# A minibinder for an anti-sigma factor antagonist

An arginine stands out on one helix of our target, an anti-sigma factor antagonist from Eubacteriales. It places a positive charge beside a stretch of glycine, serine, valine and leucine.

Target sequence: MAKTEKQEEQADQENQANRPVRLLLHENTLTAVISGEIDHHSACEIREIIDMTAMRVRPEELVLDFGAVHFMDSSGVGLILGRCKMMEIWHGHVTIQNMPQKLERIVSLAGLHELCEFRKVDVKHESAE

Starting minibinder: SNPEKAIPFYKRWAAEVAGKSKELEDALLELIGVLEEAVRKGFTDKSEDKFSAALGKVLIAADRYSQ

Structure prediction before any mutation:
């Protein structure tokens, strides 16, 4: 019991340092901060990590934060779409946050604005409203 | 749901490139077909993978068309 729990804690700490996604849960909002590049391989891992928590918690809102994403292919769009369908199961919604300007070509070509709602949270450009 | 909102977008794009790029038009029609099937049968992890693959073909064709 104690031996197994300590081993799991050590593995979790090491995995957190190298994970492609970090999860933050506050009240009814699950925020997934994605980093690095999203391709066929990493999209599968990111999906698994998000879904494991989201299916259990069933948050009202899933925020996908792309602020630290340097590259994304079509697998990133599929990841977003799949999370939108998952959240529909319990009538939640997905919000895209901090999509980098350099990814706007794939955003536009994929019609991501037709697929989900976008939000920009800019600390340097905070409006009064 | 959200996939259904994208179908009109891809259909407009396919119409715009009809007669101009067969590769891009065909890739868009394939993508539309994947989404329409998912609407009829329900969206699954398999549907997500099919969508990603079909969209990948569209992005490649779009790059070639713009060159």
């Amino acid at each position: 019991m104690a031996k197994t729990e300590k081993q799991e804690e050590q593995a979790d700490q090491e995995n957190q340092a190298n994970r492609p996604v970090r999860l933050l849960l506050h009240e009814n909002t699950l925020t997934a901060v994605i980093s690095g590049e999203i391709d066929h391989h990493s999209a599968c891992e990111i999906r698994e990590i998000i879904d494991m928590t989201a299916m259990r918690v069933r948050p009202e809102e899933l925020v996908l934060d792309f602020g630290a994403v340097h590259f994304m292919d079509s697998s990133g769009v599929g990841l977003i779409l799949g999370r939108c369908k998952m959240m529909e199961i319990w009538h939640g919604h997905v919000t895209i946050q901090n999509m980098p300007q350099k990814l706007e070509r794939i955003v536009s070509l994929a019609g991501l604005h037709e697929l989900c709602e976008f939000r920009k949270v800019d600390v340097k450009h905070e409006s009064a409203e | 749901s959200n996939p259904e909102k994208a179908i009109p977008f891809y259909k407009r794009w396919a119409a715009e490139v009809a007669g101009k790029s067969k590769e891009l038009e065909d890739a868009l029609l394939e993508l539309i077909g994947v989404l329409e099937e998912a609407v009829r049968k329900g969206f699954t992890d398999k549907s997500e993978d099919k969508f990603s693959a079909a969209l990948g073909k569209v992005l490649i064709a779009a790059d070639r068309y713009s060159q």

All structures and outcomes here come from computer prediction, not from an assay.

The arginine is target R47, and it pairs with E48 and D49 on helix 3 of the 67-residue binder. That helix continues across target G78, V77 and S74, while binder helix 1 covers the target from L109 to L115. Each design edits the incumbent, the best binder so far, and is compared with it.

## F51→I

With F51→I, predicted binding is much weaker. The phenylalanine on helix 3 lies against target V77, G78 and L81, whereas isoleucine only grazes L81. A broad ring probably covers the space over the glycine better than a short, branched chain.

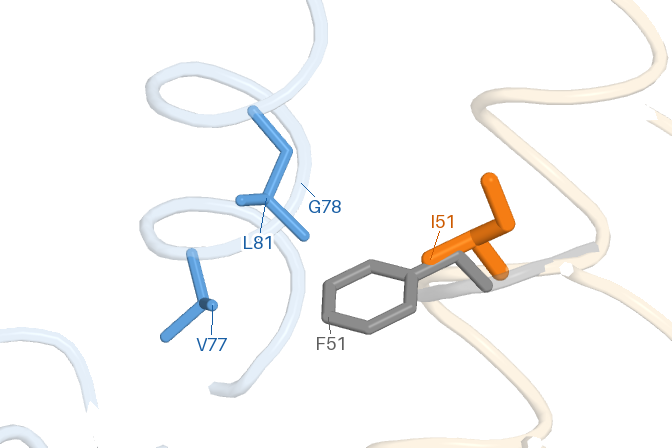
F51→I beside target V77, G78 and L81, with the old side chain gray, the new one orange and target residues blue. Only one of the repeated predictions is pictured each time, with dashes for its possible hydrogen bonds; the text follows the consensus of the predictions, so the two can differ.

## A6→I and S52→F

Together, A6→I and S52→F rank far lower. In the incumbent, A6 on helix 1 touches target L115, and the backbone of S52 on helix 3 hydrogen-bonds to target S74. The variant cannot be placed reliably. Crowding is plausible, but either edit could be responsible.

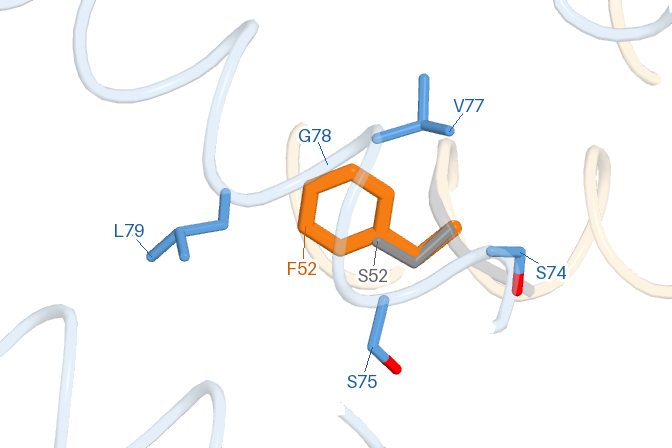
S52→F laid onto the earlier pose, near target S74, S75 and G78.

## S1→N and D45→Y

The modelled interface improves greatly with S1→N and D45→Y, and both carry forward in the new incumbent. The old residues hardly reach the target. Now the terminal asparagine rests against target C84, H93 and V94 and hydrogen-bonds to the backbone of V94 and L115. The tyrosine, on helix 3, lies against target R47 and hydrogen-bonds to D51. Both look useful, though their contributions cannot be separated.

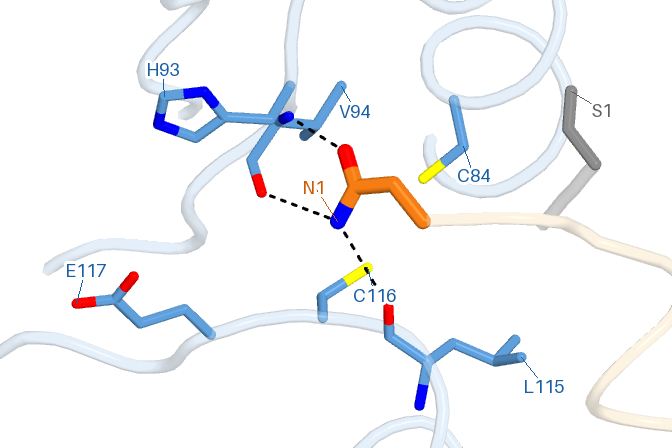
S1→N near target C84, H93, V94 and L115, with the old binder laid onto the new pose.

## N2→H and Y10→L

The design with N2→H and Y10→L underperforms in silico. Histidine makes fuller contact than asparagine, reaching target E114 and L115. Leucine, however, loses the hydrogen bond from helix 1 to the backbone of target A110, and binder N1 lets go of target C84, H93 and V94.

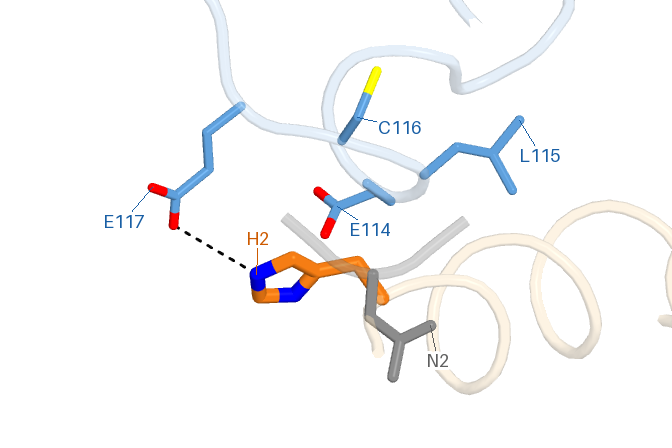
N2→H near target E114 and L115, with the old binder laid onto the new pose.

## Y10→M

Predicted affinity decreases with Y10→M alone. Methionine has no hydroxyl to offer the backbone of target A110, and binder N1 loses the same contacts as before. The tyrosine may therefore help position the whole amino-terminal end.

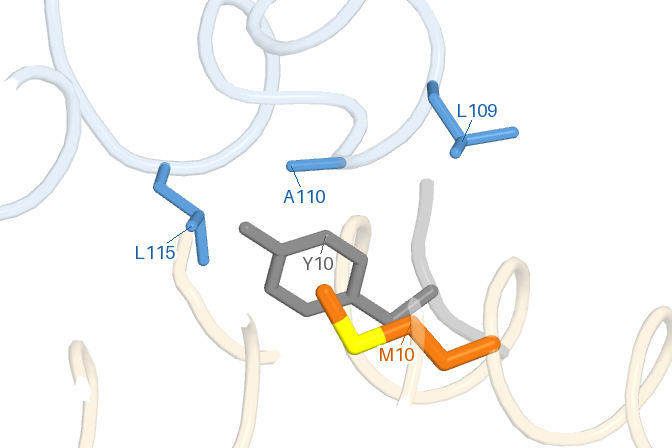
Y10→M beside target L109, A110 and L115.

## F9→T and Y45→D

Combining F9→T with Y45→D makes the modelled interface deteriorate sharply. On helix 1, threonine gives up the ring's packing against target L109 and G111. Aspartate still touches target R47, but trades the hydrogen bond to target D51 for a probably repulsive meeting of negative charges.

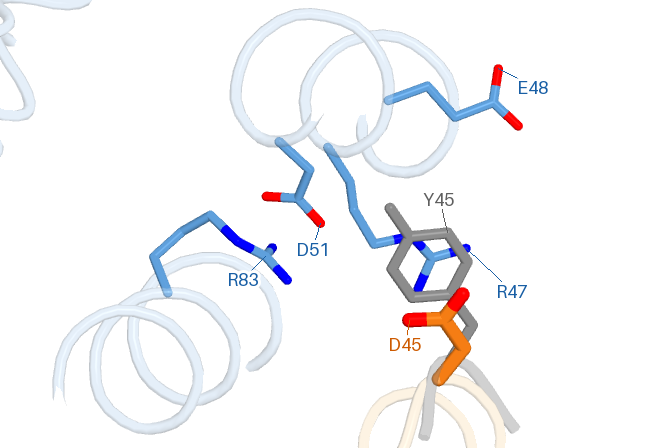
Y45→D beside target R47, D51 and R83.

## E48→D and F51→L

E48→D with F51→L ranks far below the incumbent, and its placement is uncertain. Binder E48 forms salt bridges with target R47 and R83, and aspartate may be too short to do the same. Leucine, meanwhile, removes the ring over target G78.

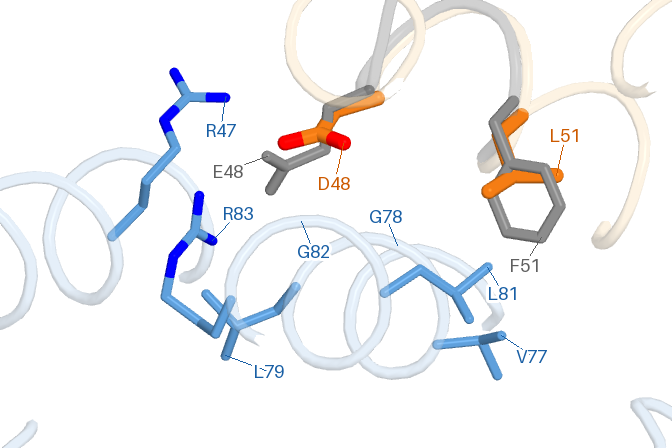
E48→D and F51→L near target R47, G78, L81 and R83.

## F51→G and S52→H

Predicted binding is far weaker after F51→G and S52→H, and no dependable arrangement emerges. Glycine strips away the side chain covering target V77, G78 and L81, while histidine adds bulk near target S74. Either could unseat helix 3.

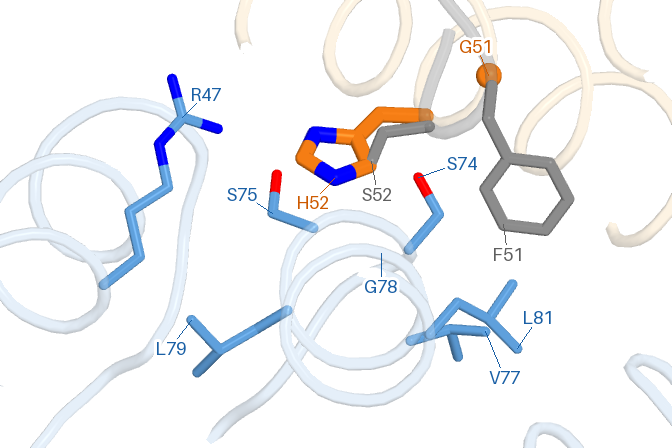
F51→G and S52→H near target S74, V77, G78 and L81.

## R12→N and D49→Y

The pair R12→N and D49→Y underperforms badly in silico. R12 on binder helix 1 only brushes target E114, whereas binder D49 forms a salt bridge with target R47. Losing that acid seems the likelier cause, but the new complex is too uncertain to tell.

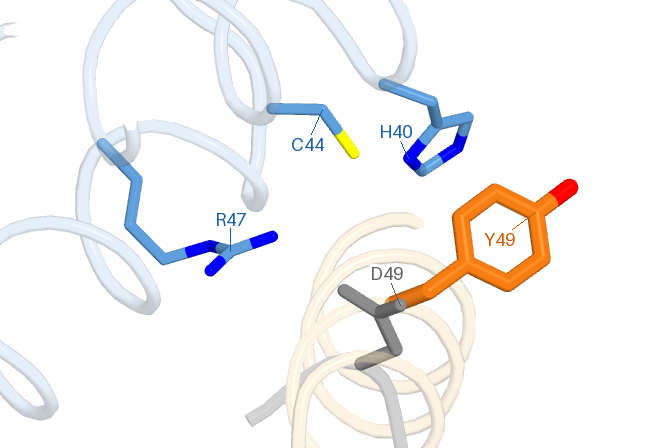
D49→Y beside target H40, C44 and R47.

## Y45→Q and L59→F

With Y45→Q and L59→F, predicted affinity decreases steeply, leaving no trustworthy pose. Glutamine removes the ring that lies on target R47. Farther along helix 3, phenylalanine may be too large for the leucine's place against target I106 and L109.

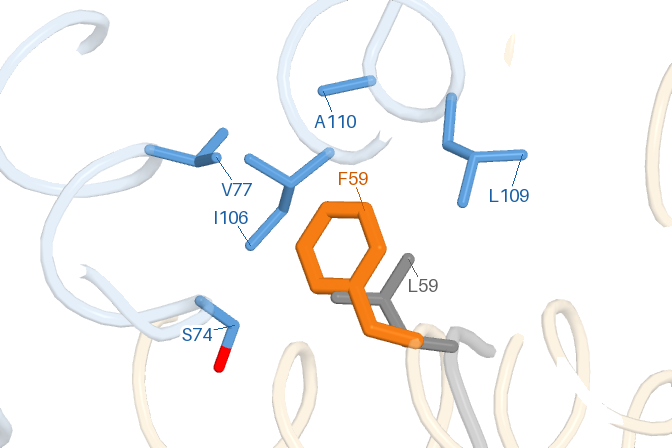
L59→F near target S74, I106 and L109.

## F43→V and E48→D

A much lower rank follows F43→V and E48→D. F43, in a binder loop, rests on target G82 and K85, and binder E48 reaches target R47 and R83. Both replacements are shorter and may not span those gaps, although the variant's contacts are unresolved.

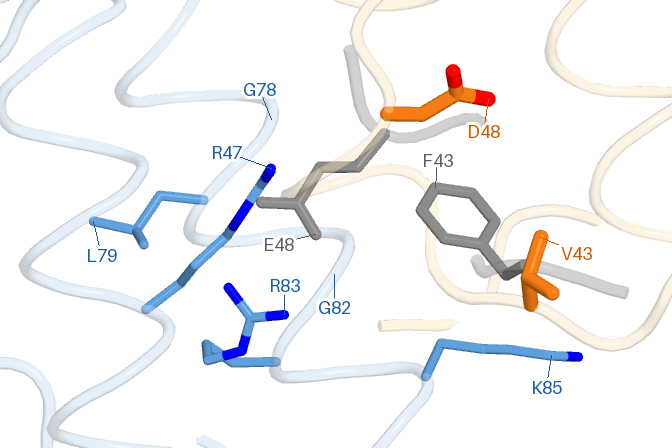
F43→V and E48→D laid onto the earlier pose, near target R47, G82, R83 and K85.

## E48→Q

E48→Q by itself makes predicted binding much weaker, and the binder's position becomes unclear. Glutamine has nearly the shape of glutamate but is neutral, which suggests that target R47 and R83 need a negative charge here.

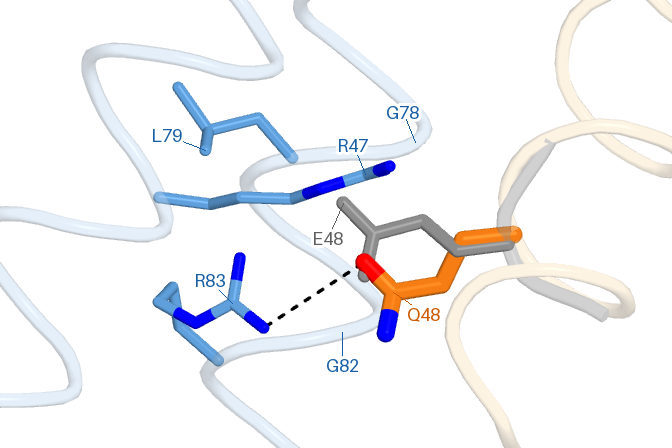
E48→Q beside target R47, G78 and R83.

## F51→M

The modelled interface deteriorates with F51→M. Methionine keeps contact with target G78 and L81 but loses V77. Its long, flexible chain apparently replaces more of the ring than isoleucine does in the starting design, yet still falls short.

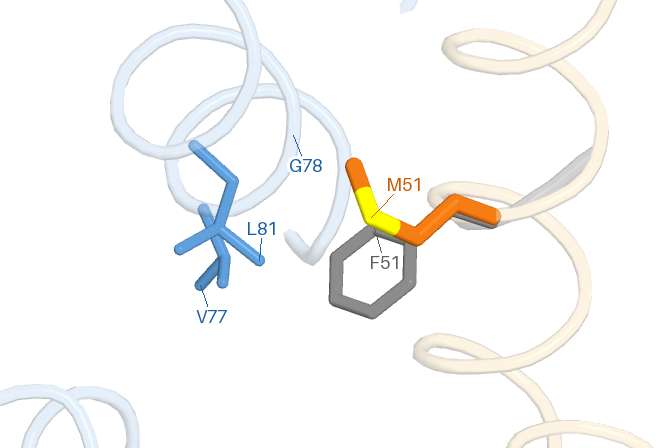
F51→M against target V77, G78 and L81.

## F9→H and Y10→V

F9→H plus Y10→V ranks far lower. Histidine touches target A110 and G111, where phenylalanine touches L109 and G111. Valine cannot hydrogen-bond to target A110, and binder N1 again slips from target C84, H93 and V94, as with the other replacements of Y10.

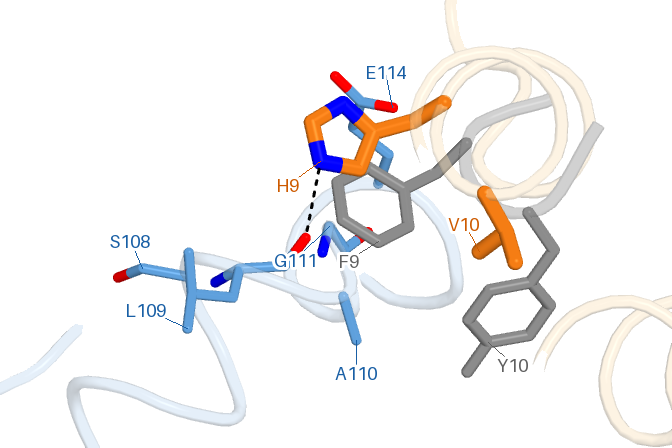
F9→H and Y10→V beside target L109, A110 and G111.

## N2→V and W13→Y

Predicted affinity is essentially unchanged by N2→V and W13→Y, so neither is kept. Valine gains packing against target L81 and C84, and its backbone hydrogen-bonds to target E88. On helix 1, the smaller tyrosine scarcely reaches the tryptophan's partner, target L109, and binder N1 exchanges several contacts for a hydrogen bond to target E88. Gains and losses may cancel.

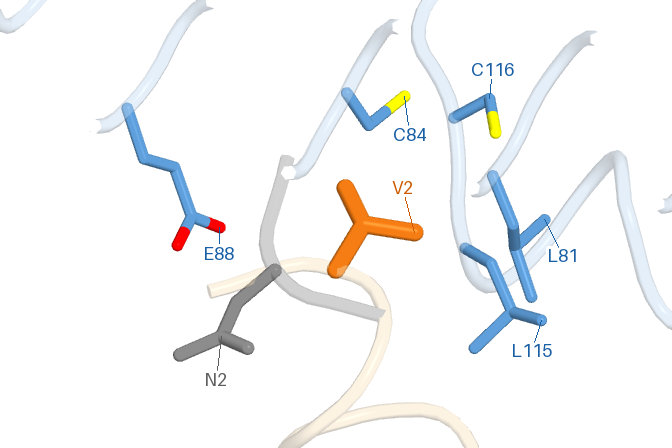
N2→V near target L81, C84 and E88.

## L55→N

L55→N underperforms heavily in silico. This helix 3 leucine sits against target S74 and V77, while asparagine retains only S74. A polar amide is probably a poor partner for the nonpolar valine.

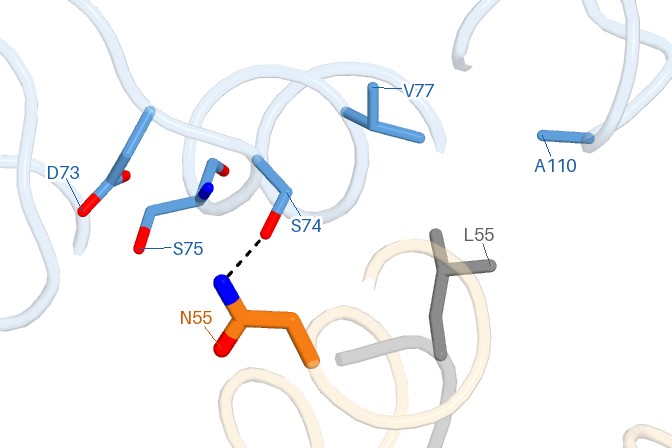
L55→N beside target S74 and V77.

## S52→H

On its own, S52→H leaves predicted binding far weaker, with no reliable docking. The serine's backbone hydrogen bond to target S74 implies a close approach, with little room for a ring. That reading also fits the earlier design with phenylalanine here.

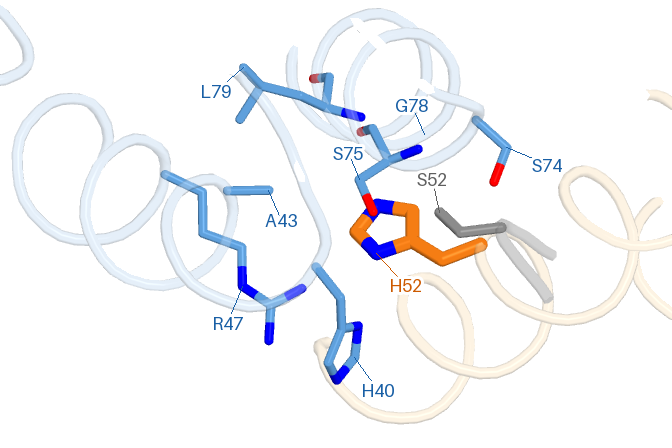
S52→H near target S74, S75 and G78.

## A6→L

A6→L outperforms the incumbent in silico and is kept. Leucine preserves the alanine's contact with target L115 and extends to G111, while binder F43 picks up target L81. The larger side chain probably fills spare room. The earlier isoleucine here came with S52→F, so its own effect is unknown.

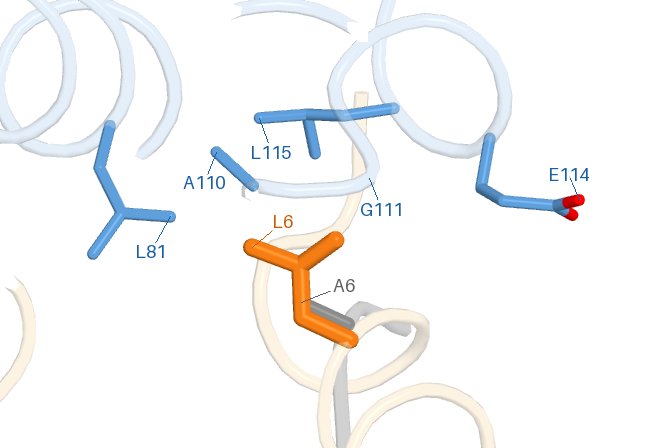
A6→L beside target L81, G111 and L115.

## The design with S1→N, A6→L and D45→Y

The best design overall carries these three edits. It ranks far higher than the start, and its interface is predicted with confidence.

Final sequence: NNPEKLIPFYKRWAAEVAGKSKELEDALLELIGVLEEAVRKGFTYKSEDKFSAALGKVLIAADRYSQ

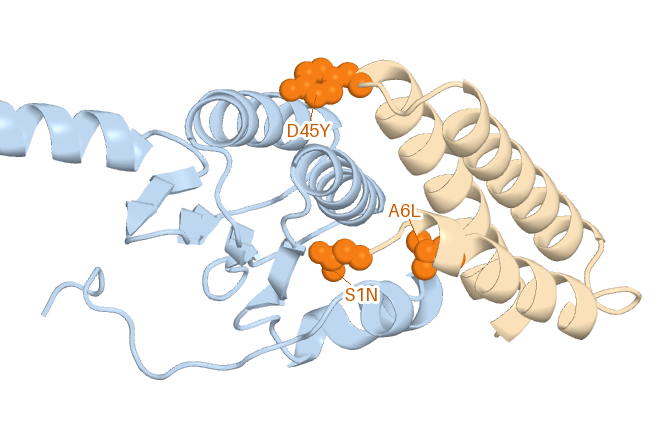
The final complex, with the target pale blue, the binder pale orange and side chains that differ from the start as orange spheres.

## What this target wants

Around target R47 and R83, the predictions favor glutamate at binder position 48. Paired edits also suggest aspartate at 49 and tyrosine at 45, where an acid would face target D51.

Along target S74 to L81, they favor phenylalanine at binder position 51, a small residue such as serine at 52, and nonpolar leucine at 55.

Near target A110 to L115, they favor a hydrogen-bonding tyrosine at binder position 10 and leucine at 6. Support for binder N1, F9, F43 and L59 is less direct, coming only from combined edits.

For stronger predicted binding, avoid neutralizing binder position 48, removing the ring at 10 or 51, adding bulk at 52, or making 55 polar.